Side-chain requirements for a minibinder against a HicB family antitoxin

A surface that mixes acidic, basic and nonpolar groups poses a problem of chemical bookkeeping. A binder must cover the greasy parts while repaying each polar group for the water it displaces. The site considered here is such a surface, formed by strands, loops and a helix of a HicB family toxin-antitoxin protein from an Actinomycetes bacterium. The binder is a 68-residue minibinder with two helices joined by a loop. All structures and binding outcomes described here come from computation, and none has been measured.

Target sequence: MAKFIVEVYRDGKWWMADIAKLDLLTQARRLADIEHAAREAIAVTLDVDSRDCEIEIRMRPISEIDVDTMRAEIRRVHEAASVLEREATVKSKELTQRLAQAGVPLRDIGTIIGFSHQRAHQLLER

Starting design: GIREQERAAEGYARAFKKILKEVNKEVKRAVREGSSEEVKEAVFSLQHELTDIVRDLRTLTRRLRALQ

Structure prediction before any mutation:
Amino acid sequence: MAKFIVEVYRDGKWWMADIAKLDLLTQARRLADIEHAAREAIAVTLDVDSRDCEIEIRMRPISEIDVDTMRAEIRRVHEAASVLEREATVKSKELTQRLAQAGVPLRDIGTIIGFSHQRAHQLLER
Amino acid sequence: GIREQERAAEGYARAFKKILKEVNKEVKRAVREGSSEEVKEAVFSLQHELTDIVRDLRTLTRRLRALQ
Repeated sequence: MAKFIVEVYRDGKWWMADIAKLDLLTQARRLADIEHAAREAIAVTLDVDSRDCEIEIRMRPISEIDVDTMRAEIRRVHEAASVLEREATVKSKELTQRLAQAGVPLRDIGTIIGFSHQRAHQLLER
Repeated sequence: GIREQERAAEGYARAFKKILKEVNKEVKRAVREGSSEEVKEAVFSLQHELTDIVRDLRTLTRRLRALQ
């Protein structure tokens, strides 16, 4: 199974896909369409099903902007935020359960933690 | 019959692929030479149209082959 590097860059109002291994250049108006365009061009050139083409998209820098590095950083921040949100939920559930076991009414648990007693009830749900 | 239609579709796919190869060269030339947007639009559009035609003819060939 051959893997093709597809170098993507901007040329005027076009996104270009350069598949150097095949000496092949294609394009699309929208970045979202470039992978499909490249895959179709490769498939026709090699006479194979486009689903059998393995490609790796590599973005050429746009001016001084390193888009791939910035995207990776944004993705890491999103993942970290998701972990923190999950941890906050776990800790809130643990505190809610302990307060309920101590006999604190659900209304008051919500006040302690900072959300509605309805939400506290949901955290105790079985 | 079906076998004759399969061979015709395959032949057309090969013929259009030869034309596509020449158009691929023109696409690279247009970019390298910085052709006008009008020229780029024409040659890029032709490349995609021929790519679709070749793909569709290959699909037709496979379907006809399966009927045999």

In the starting model, the binder's first helix runs past target Asp23, Leu24 and Leu25. Its second helix crosses the strands bearing target Trp14, Met16, Thr26 and Gln27, then continues along target Glu40 and Val44 to Asp47 in a loop. Each variant is made from the best design so far and compared with it, and mutations always refer to the binder.

The variant p.Lys28Arg/p.Phe44Tyr is a much poorer predicted binder than the starting design. Binder Lys28, in the first helix, forms a salt bridge with target Asp23, hydrogen bonds to its backbone and rests on Leu25. Binder Phe44, in the second, lies against target Trp14, Met16 and Gln27. Arginine keeps the charge, whereas tyrosine adds a hydroxyl that may be hard to accommodate there. The variant has no reliable bound arrangement, however, so its contacts cannot tell the mutations apart.

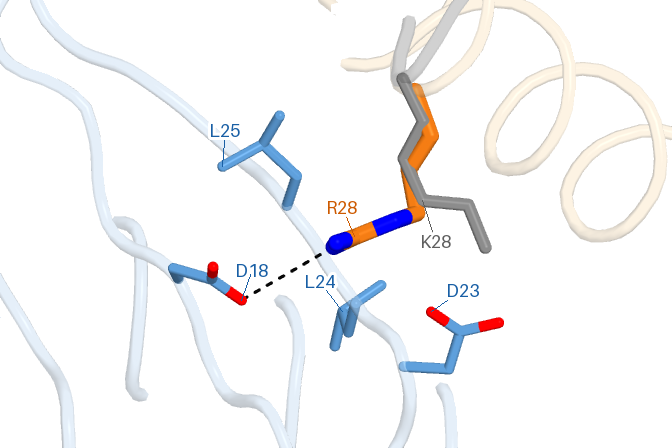
The p.Lys28Arg mutation near target Asp18, Asp23, Leu24 and Leu25, with the old side chain in gray, the new one in orange and target residues in blue. Only one of the repeated predictions is pictured each time, with dashes for its possible hydrogen bonds; the text counts only contacts that most of the models share.

With p.Gln5Glu/p.Ser35Ala, the design is a better predicted binder, and both mutations are carried forward. Neither binder position touches the target consistently, before or after, so contacts do not explain the gain. Glutamate near the start of a helix can complement the helix dipole, and alanine may alter the connecting loop, but both ideas are conjecture.

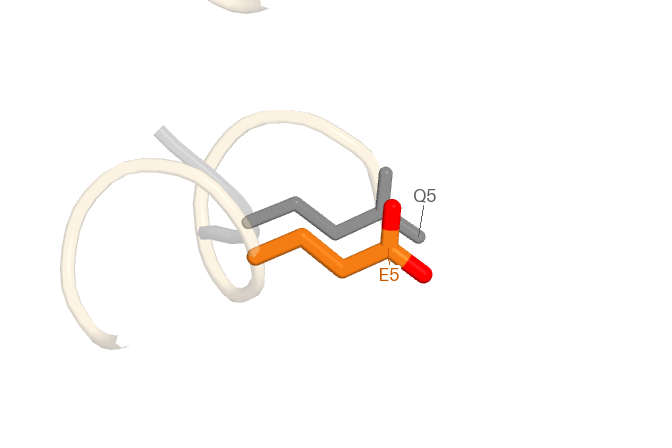
The p.Gln5Glu mutation, with no target residue near enough to be drawn.

The combination p.Glu10Lys/p.Arg58Gln/p.Thr59Lys is a better predicted binder and becomes the best design so far. Binder positions 10 and 59 have no lasting contact with the target in either form. In the second helix, Arg58 has a salt bridge with target Asp47 and a hydrogen bond to the backbone of target Val44. Gln58 keeps that hydrogen bond and lies against both residues, while binder Arg62, a turn further along, takes over the salt bridge. This division of labor may be favorable, although no single mutation can be credited.

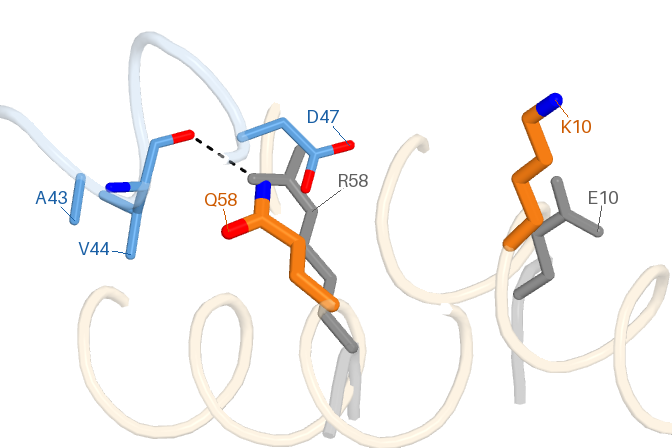
The p.Arg58Gln and p.Glu10Lys mutations, with target Ala43, Val44 and Asp47.

Introducing p.Lys28Glu/p.Glu37Asn gives a poorer predicted binder. Binder Glu28 puts a negative charge beside target Asp23, where lysine supplied a salt bridge and a backbone hydrogen bond. Near the start of the second helix, Asn37 touches target Trp14 but lacks the hydrogen bond that glutamate made to it. Repulsion and lost bonding could both contribute, and new contacts elsewhere with target Trp14 and Gln27 apparently do not compensate.

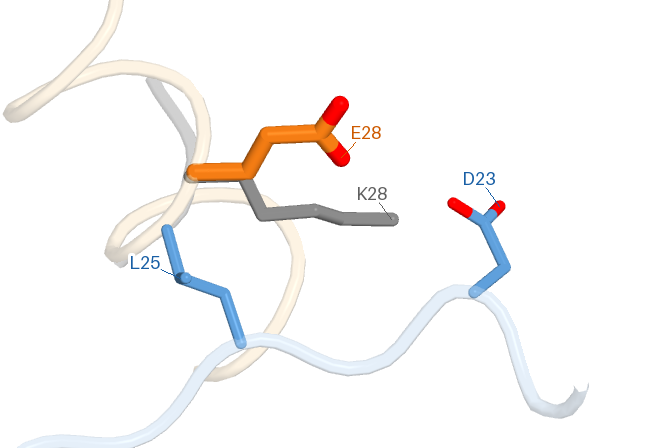
The p.Lys28Glu mutation beside target Asp23 and Leu25.

The pair p.Glu37Leu/p.Lys40Gln yields a far poorer predicted binder. Leucine cannot accept the hydrogen bond that target Trp14 gives binder Glu37, and neutral glutamine cannot reproduce the salt bridge between binder Lys40 and target Asp11. The model no longer places the binder with confidence, which suggests that one or both polar links help to locate this end of the helix.

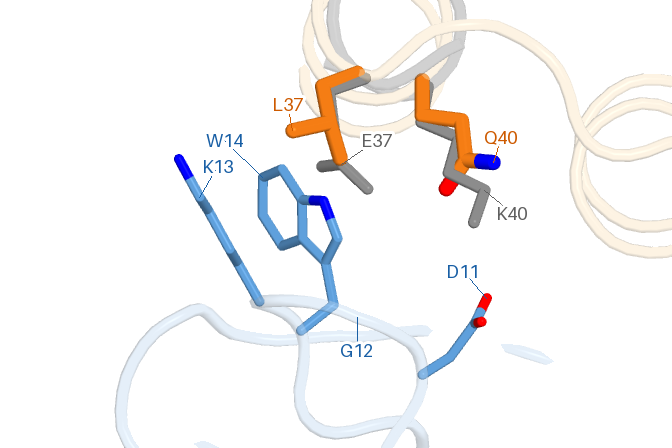
The p.Lys40Gln and p.Glu37Leu mutations, overlaid on the earlier design's pose, with target Asp11, Gly12, Lys13 and Trp14.

A much poorer predicted binder results from p.Thr51Asn/p.Arg55Leu/p.Gln58Arg, all of which face the target's helix. Binder Asn51 stays against target Val44, as threonine did, and adds a hydrogen bond to the backbone of target Glu40. Leu55 touches both residues but gives up arginine's salt bridge to Glu40, which now lies close to the like charge of binder Asp52. Arg58 pairs with target Asp47 while binder Arg62 loses that partner, and binder Gln47 moves from target Thr26 to Gln27. Leaving the target's glutamate without its countercharge is a plausible cost among several.

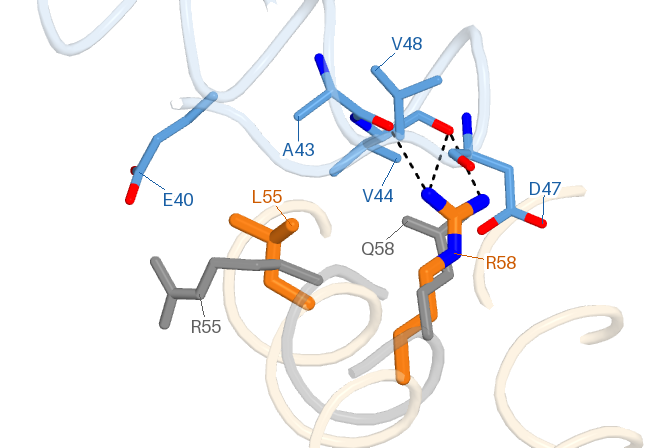
The p.Gln58Arg and p.Arg55Leu mutations with target Glu40, Ala43, Val44, Asp47 and Val48.

The variant p.Val31Leu/p.Glu37Val/p.Thr51Leu is a poorer predicted binder. Binder Leu31 retains valine's contacts with target Met16 and Leu25 and also reaches Asp11, while Leu51 extends from target Val44 to Ala41. Binder Val37 only grazes target Lys13 and Trp14, and the hydrogen bond to the tryptophan is gone. The extra nonpolar contact may fail to repay that loss, or leucine may sit badly beside the target's aspartate.

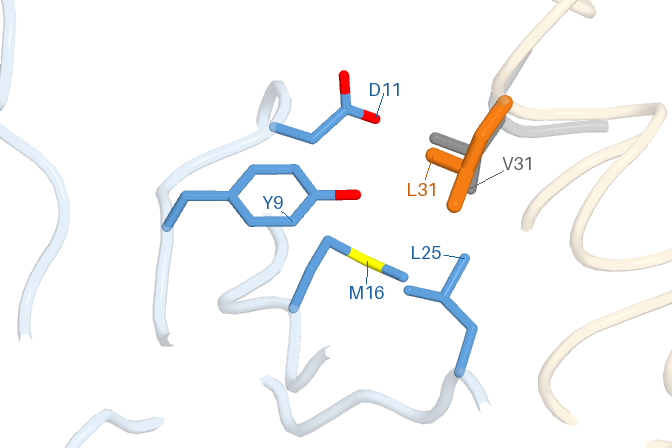
The p.Val31Leu mutation among target Tyr9, Asp11, Met16 and Leu25.

On its own, p.Ser45Ala is neither a better nor a poorer predicted binder, and it is not retained. This position in the binder's second helix makes no steady contact with the target as either residue. Alanine generally favors helices more than serine does, but no benefit is apparent here.

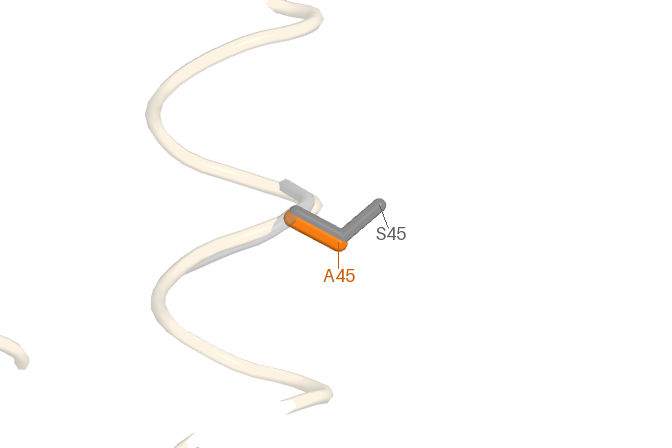
The p.Ser45Ala mutation, with no target residue within drawing range.

The single mutation p.Lys28Arg gives about as good a predicted binder as the best design so far, so lysine stays. Binder Arg28 preserves the salt bridge to target Asp23 and the contact with Leu25, and it gains a pairing with target Asp18 while losing the hydrogen bond to the Asp23 backbone. Either long cation seems acceptable. This makes p.Phe44Tyr the likelier cause of the first variant's decline, although the background has since changed.

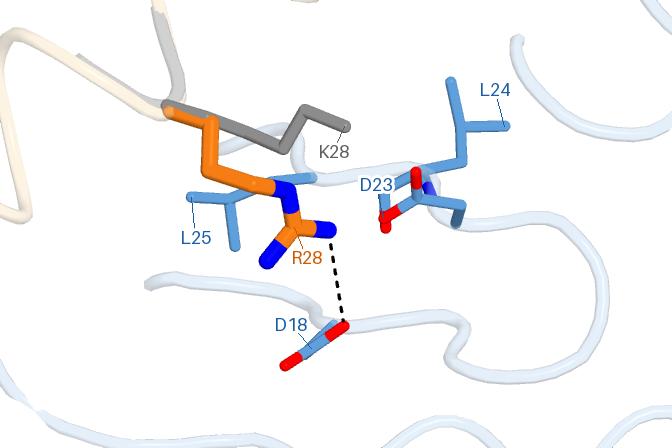
The p.Lys28Arg mutation with target Asp18, Asp23, Leu24 and Leu25.

Combining p.Phe44Leu/p.His48Gly/p.Arg55Asn produces a much poorer predicted binder. The mutations remove the binder's phenyl ring from target Trp14 and Met16, the histidine that hydrogen bonds to target Thr26 and Gln27, and the cation that pairs with target Glu40. Glycine also tends to destabilize a helix. No dependable complex is obtained, so the loss cannot be apportioned.

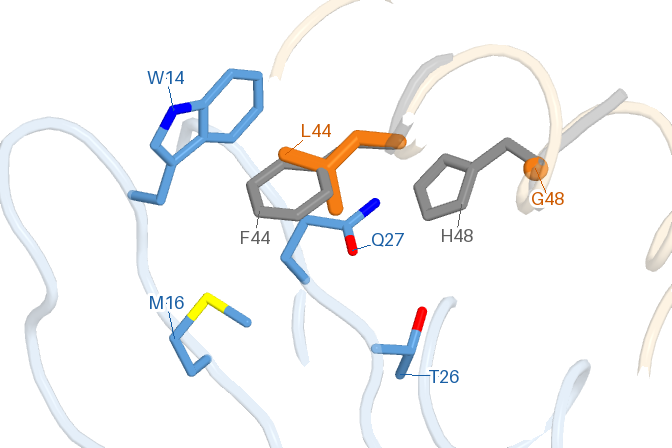
The p.Phe44Leu and p.His48Gly mutations, superimposed on the earlier design's pose, with target Trp14, Met16, Thr26 and Gln27.

With p.His48Tyr/p.Gln58Asn, the design is a far poorer predicted binder. Binder His48 hydrogen bonds to target Thr26 and to both the side chain and backbone of Gln27, whereas Tyr48 finds no stable partner. Its neighbor Gln47 also lets go of target Thr26 and bonds to Gln27. The shorter Asn58 hydrogen bonds to target Asp47 but loses Val44. Both sites appear to depend on polar atoms held at the right distance, though their effects are not separated.

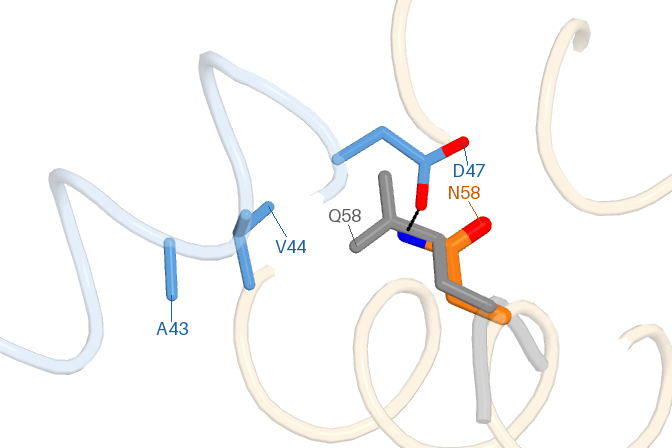
The p.Gln58Asn mutation near target Ala43, Val44 and Asp47.

The mutation p.Glu26Leu makes a better predicted binder and is carried forward. Position 26, in the binder's first helix, has no persistent target contact as glutamate or as leucine, so the interface offers no explanation. An indirect effect through helix stability or overall charge is possible.

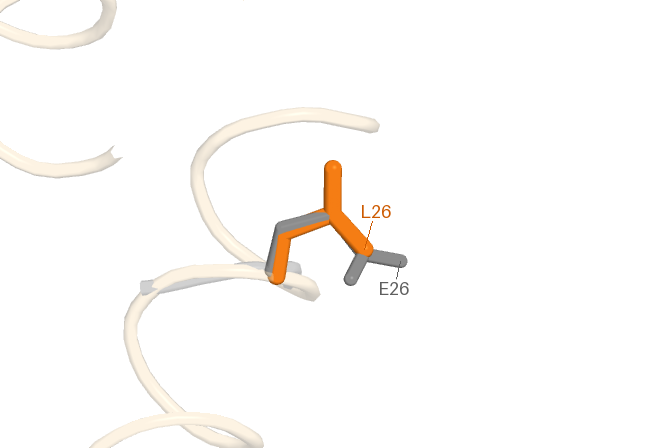
The p.Glu26Leu mutation, with no target residue close enough to show.

A poorer predicted binder follows from p.Gln58Ser. Binder Gln58 spans target Val44 and Asp47 and hydrogen bonds to the Val44 backbone, while serine only brushes Asp47. A new contact between binder Asn24 and target Leu24 does not make up the difference. Because the mutation stands alone, it supports the inference that position 58 needs reach as well as polarity.

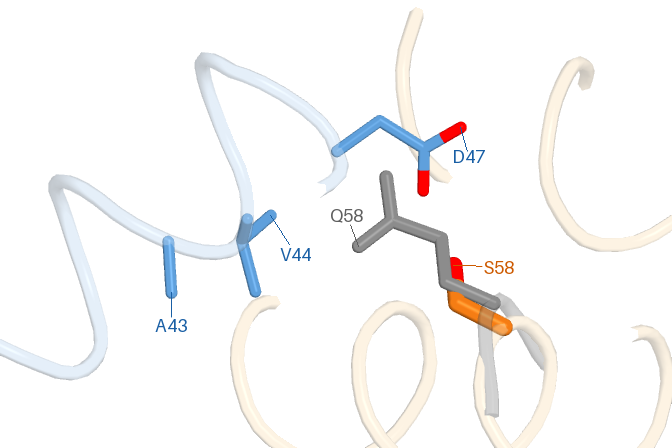
The p.Gln58Ser mutation facing target Ala43, Val44 and Asp47.

The variant p.Lys28Arg/p.Gln58Ile/p.Arg62Lys is a much poorer predicted binder. Binder Arg28 again pairs with target Asp18 and Asp23, a change that made little difference alone, so suspicion falls on the second helix. There Ile58 cannot hydrogen bond to the backbone of target Val44 and scarcely meets Asp47. Lys62 keeps arginine's charge but not its salt bridge to target Asp47, perhaps because it is shorter and lacks the broad guanidinium group.

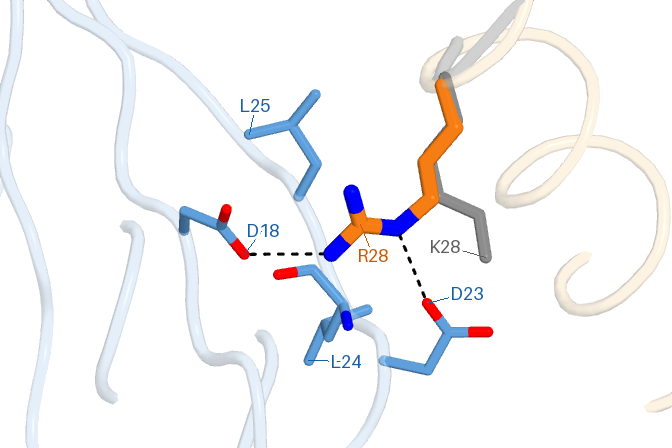
The p.Lys28Arg mutation alongside target Asp18, Asp23, Leu24 and Leu25.

Making p.Val27Met/p.Glu41Tyr/p.Phe44Met gives a far poorer predicted binder. Binder Met27 keeps valine's contact with target Leu25 and adds Thr26. Met44 meets the same target residues as phenylalanine, with a backbone hydrogen bond to Gln27, though it is more flexible than a ring. Tyr41 remains against target Trp14 but forfeits glutamate's salt bridges to Lys13 and Arg29. Elsewhere, binder Glu37 leaves target Lys13 and binder Gln47 leaves target Thr26. The lost charge pairing is the most evident cost, but it is not isolated.

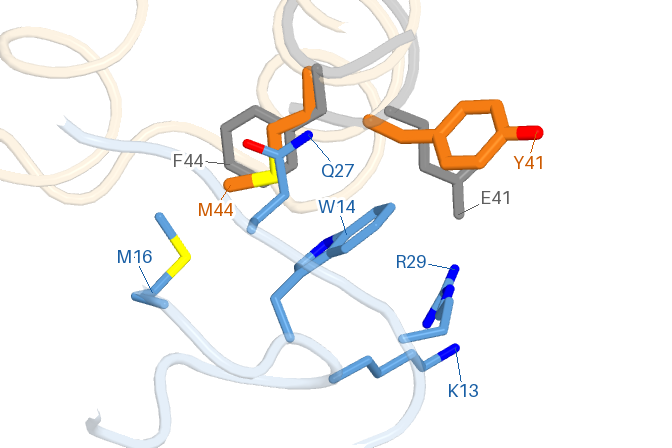
The p.Phe44Met and p.Glu41Tyr mutations with target Lys13, Trp14, Met16, Gln27 and Arg29.

By itself, p.Lys40Phe is a much poorer predicted binder. The salt bridge from binder Lys40 to target Asp11 is exchanged for a glancing contact with Trp14. Other links also disappear: binder Val27 with target Leu25, the salt bridge of binder Glu41 with target Lys13, and the hydrogen bond of binder Gln47 with target Thr26. The lysine may therefore help hold the wider interface in register, consistent with the earlier variant containing Gln40.

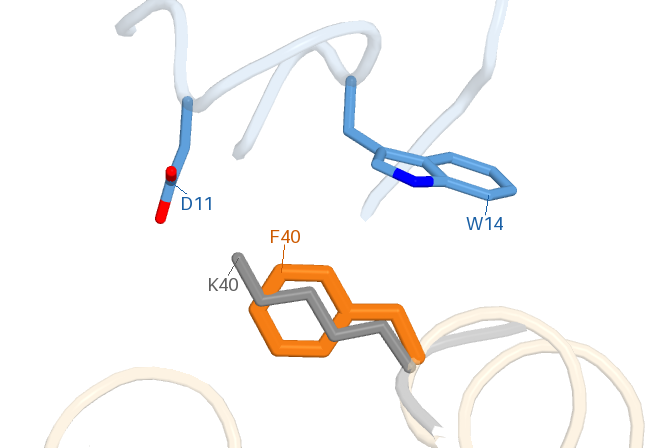
The p.Lys40Phe mutation beside target Asp11 and Trp14.

The combination p.Leu20Ala/p.Glu37Ala/p.Gln58Arg is a poorer predicted binder. Binder Ala20 loses leucine's marginal contact with target Val44, and Ala37 loses both the contact with target Lys13 and the hydrogen bond to Trp14. Arg58 pairs with target Asp47 and bonds to the backbones of Ala43 and Val48 in place of Val44. Binder Asn24 gains contacts along target Asp23 to Leu25, but binder Lys17, Lys28 and His48 each lose hydrogen bonding. The net cost seems to be spread across the interface.

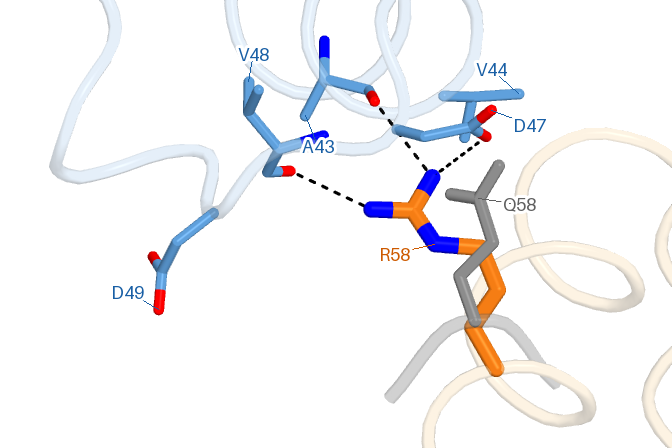
The p.Gln58Arg mutation near target Ala43, Val44, Asp47, Val48 and Asp49.

A far poorer predicted binder results from p.Arg62Phe. Binder Arg62 forms a salt bridge with target Asp47, whereas phenylalanine makes no lasting contact, and the binder shifts on the target. Together with the Lys62 variant, this suggests that the arginine tethers the far end of the second helix.

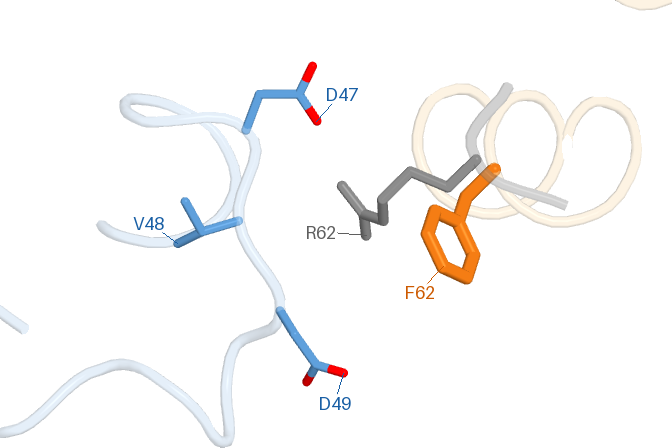
The p.Arg62Phe mutation with target Asp47, Val48 and Asp49.

The best design overall carries p.Gln5Glu/p.Glu10Lys/p.Glu26Leu/p.Ser35Ala/p.Arg58Gln/p.Thr59Lys. It is a much better predicted binder than the starting design, and its interface is modelled with confidence. Of the mutated residues, only Gln58 steadily touches the target, so contacts account for the improvement only in part.

Final design: GIREEERAAKGYARAFKKILKEVNKLVKRAVREGASEEVKEAVFSLQHELTDIVRDLQKLTRRLRALQ

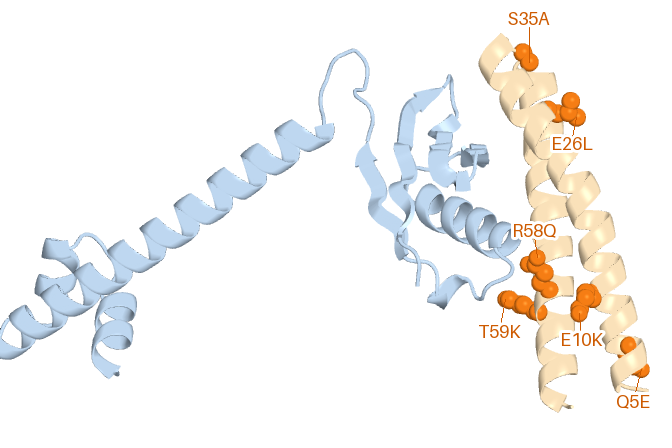
The whole final complex, with the target in pale blue, the binder in pale orange and the side chains that differ from the start as orange spheres.

For this target, the predictions favor a nonpolar center surrounded by matched charges. Binder Phe44 covers target Trp14 and Met16, Val27 and Val31 meet target Leu25, and Thr51 and Val54 meet target Val44. Binder Gln47 and His48 supply hydrogen bonds along target Thr26 and Gln27, and Lys17 bonds to the backbone of target Val44 and Thr45. The target's acids call for cations: lysine or arginine at binder position 28 for Asp23, Lys40 for Asp11, Arg55 for Glu40 and Arg62 for Asp47. Binder Glu41 answers target Lys13 and Arg29, Glu37 accepts a hydrogen bond from target Trp14, and position 58 suits a long neutral amide that reaches the backbone of target Val44.

Single mutations give the firmest support to Lys40, Gln58 and Arg62, while the other preferences rest mostly on combined mutations or modelled contacts. The predictions argue against placing an acid beside target Asp23, shortening the polar side chains that reach the target, replacing binder Phe44 or His48, and trading a salt bridge for a nonpolar or aromatic group.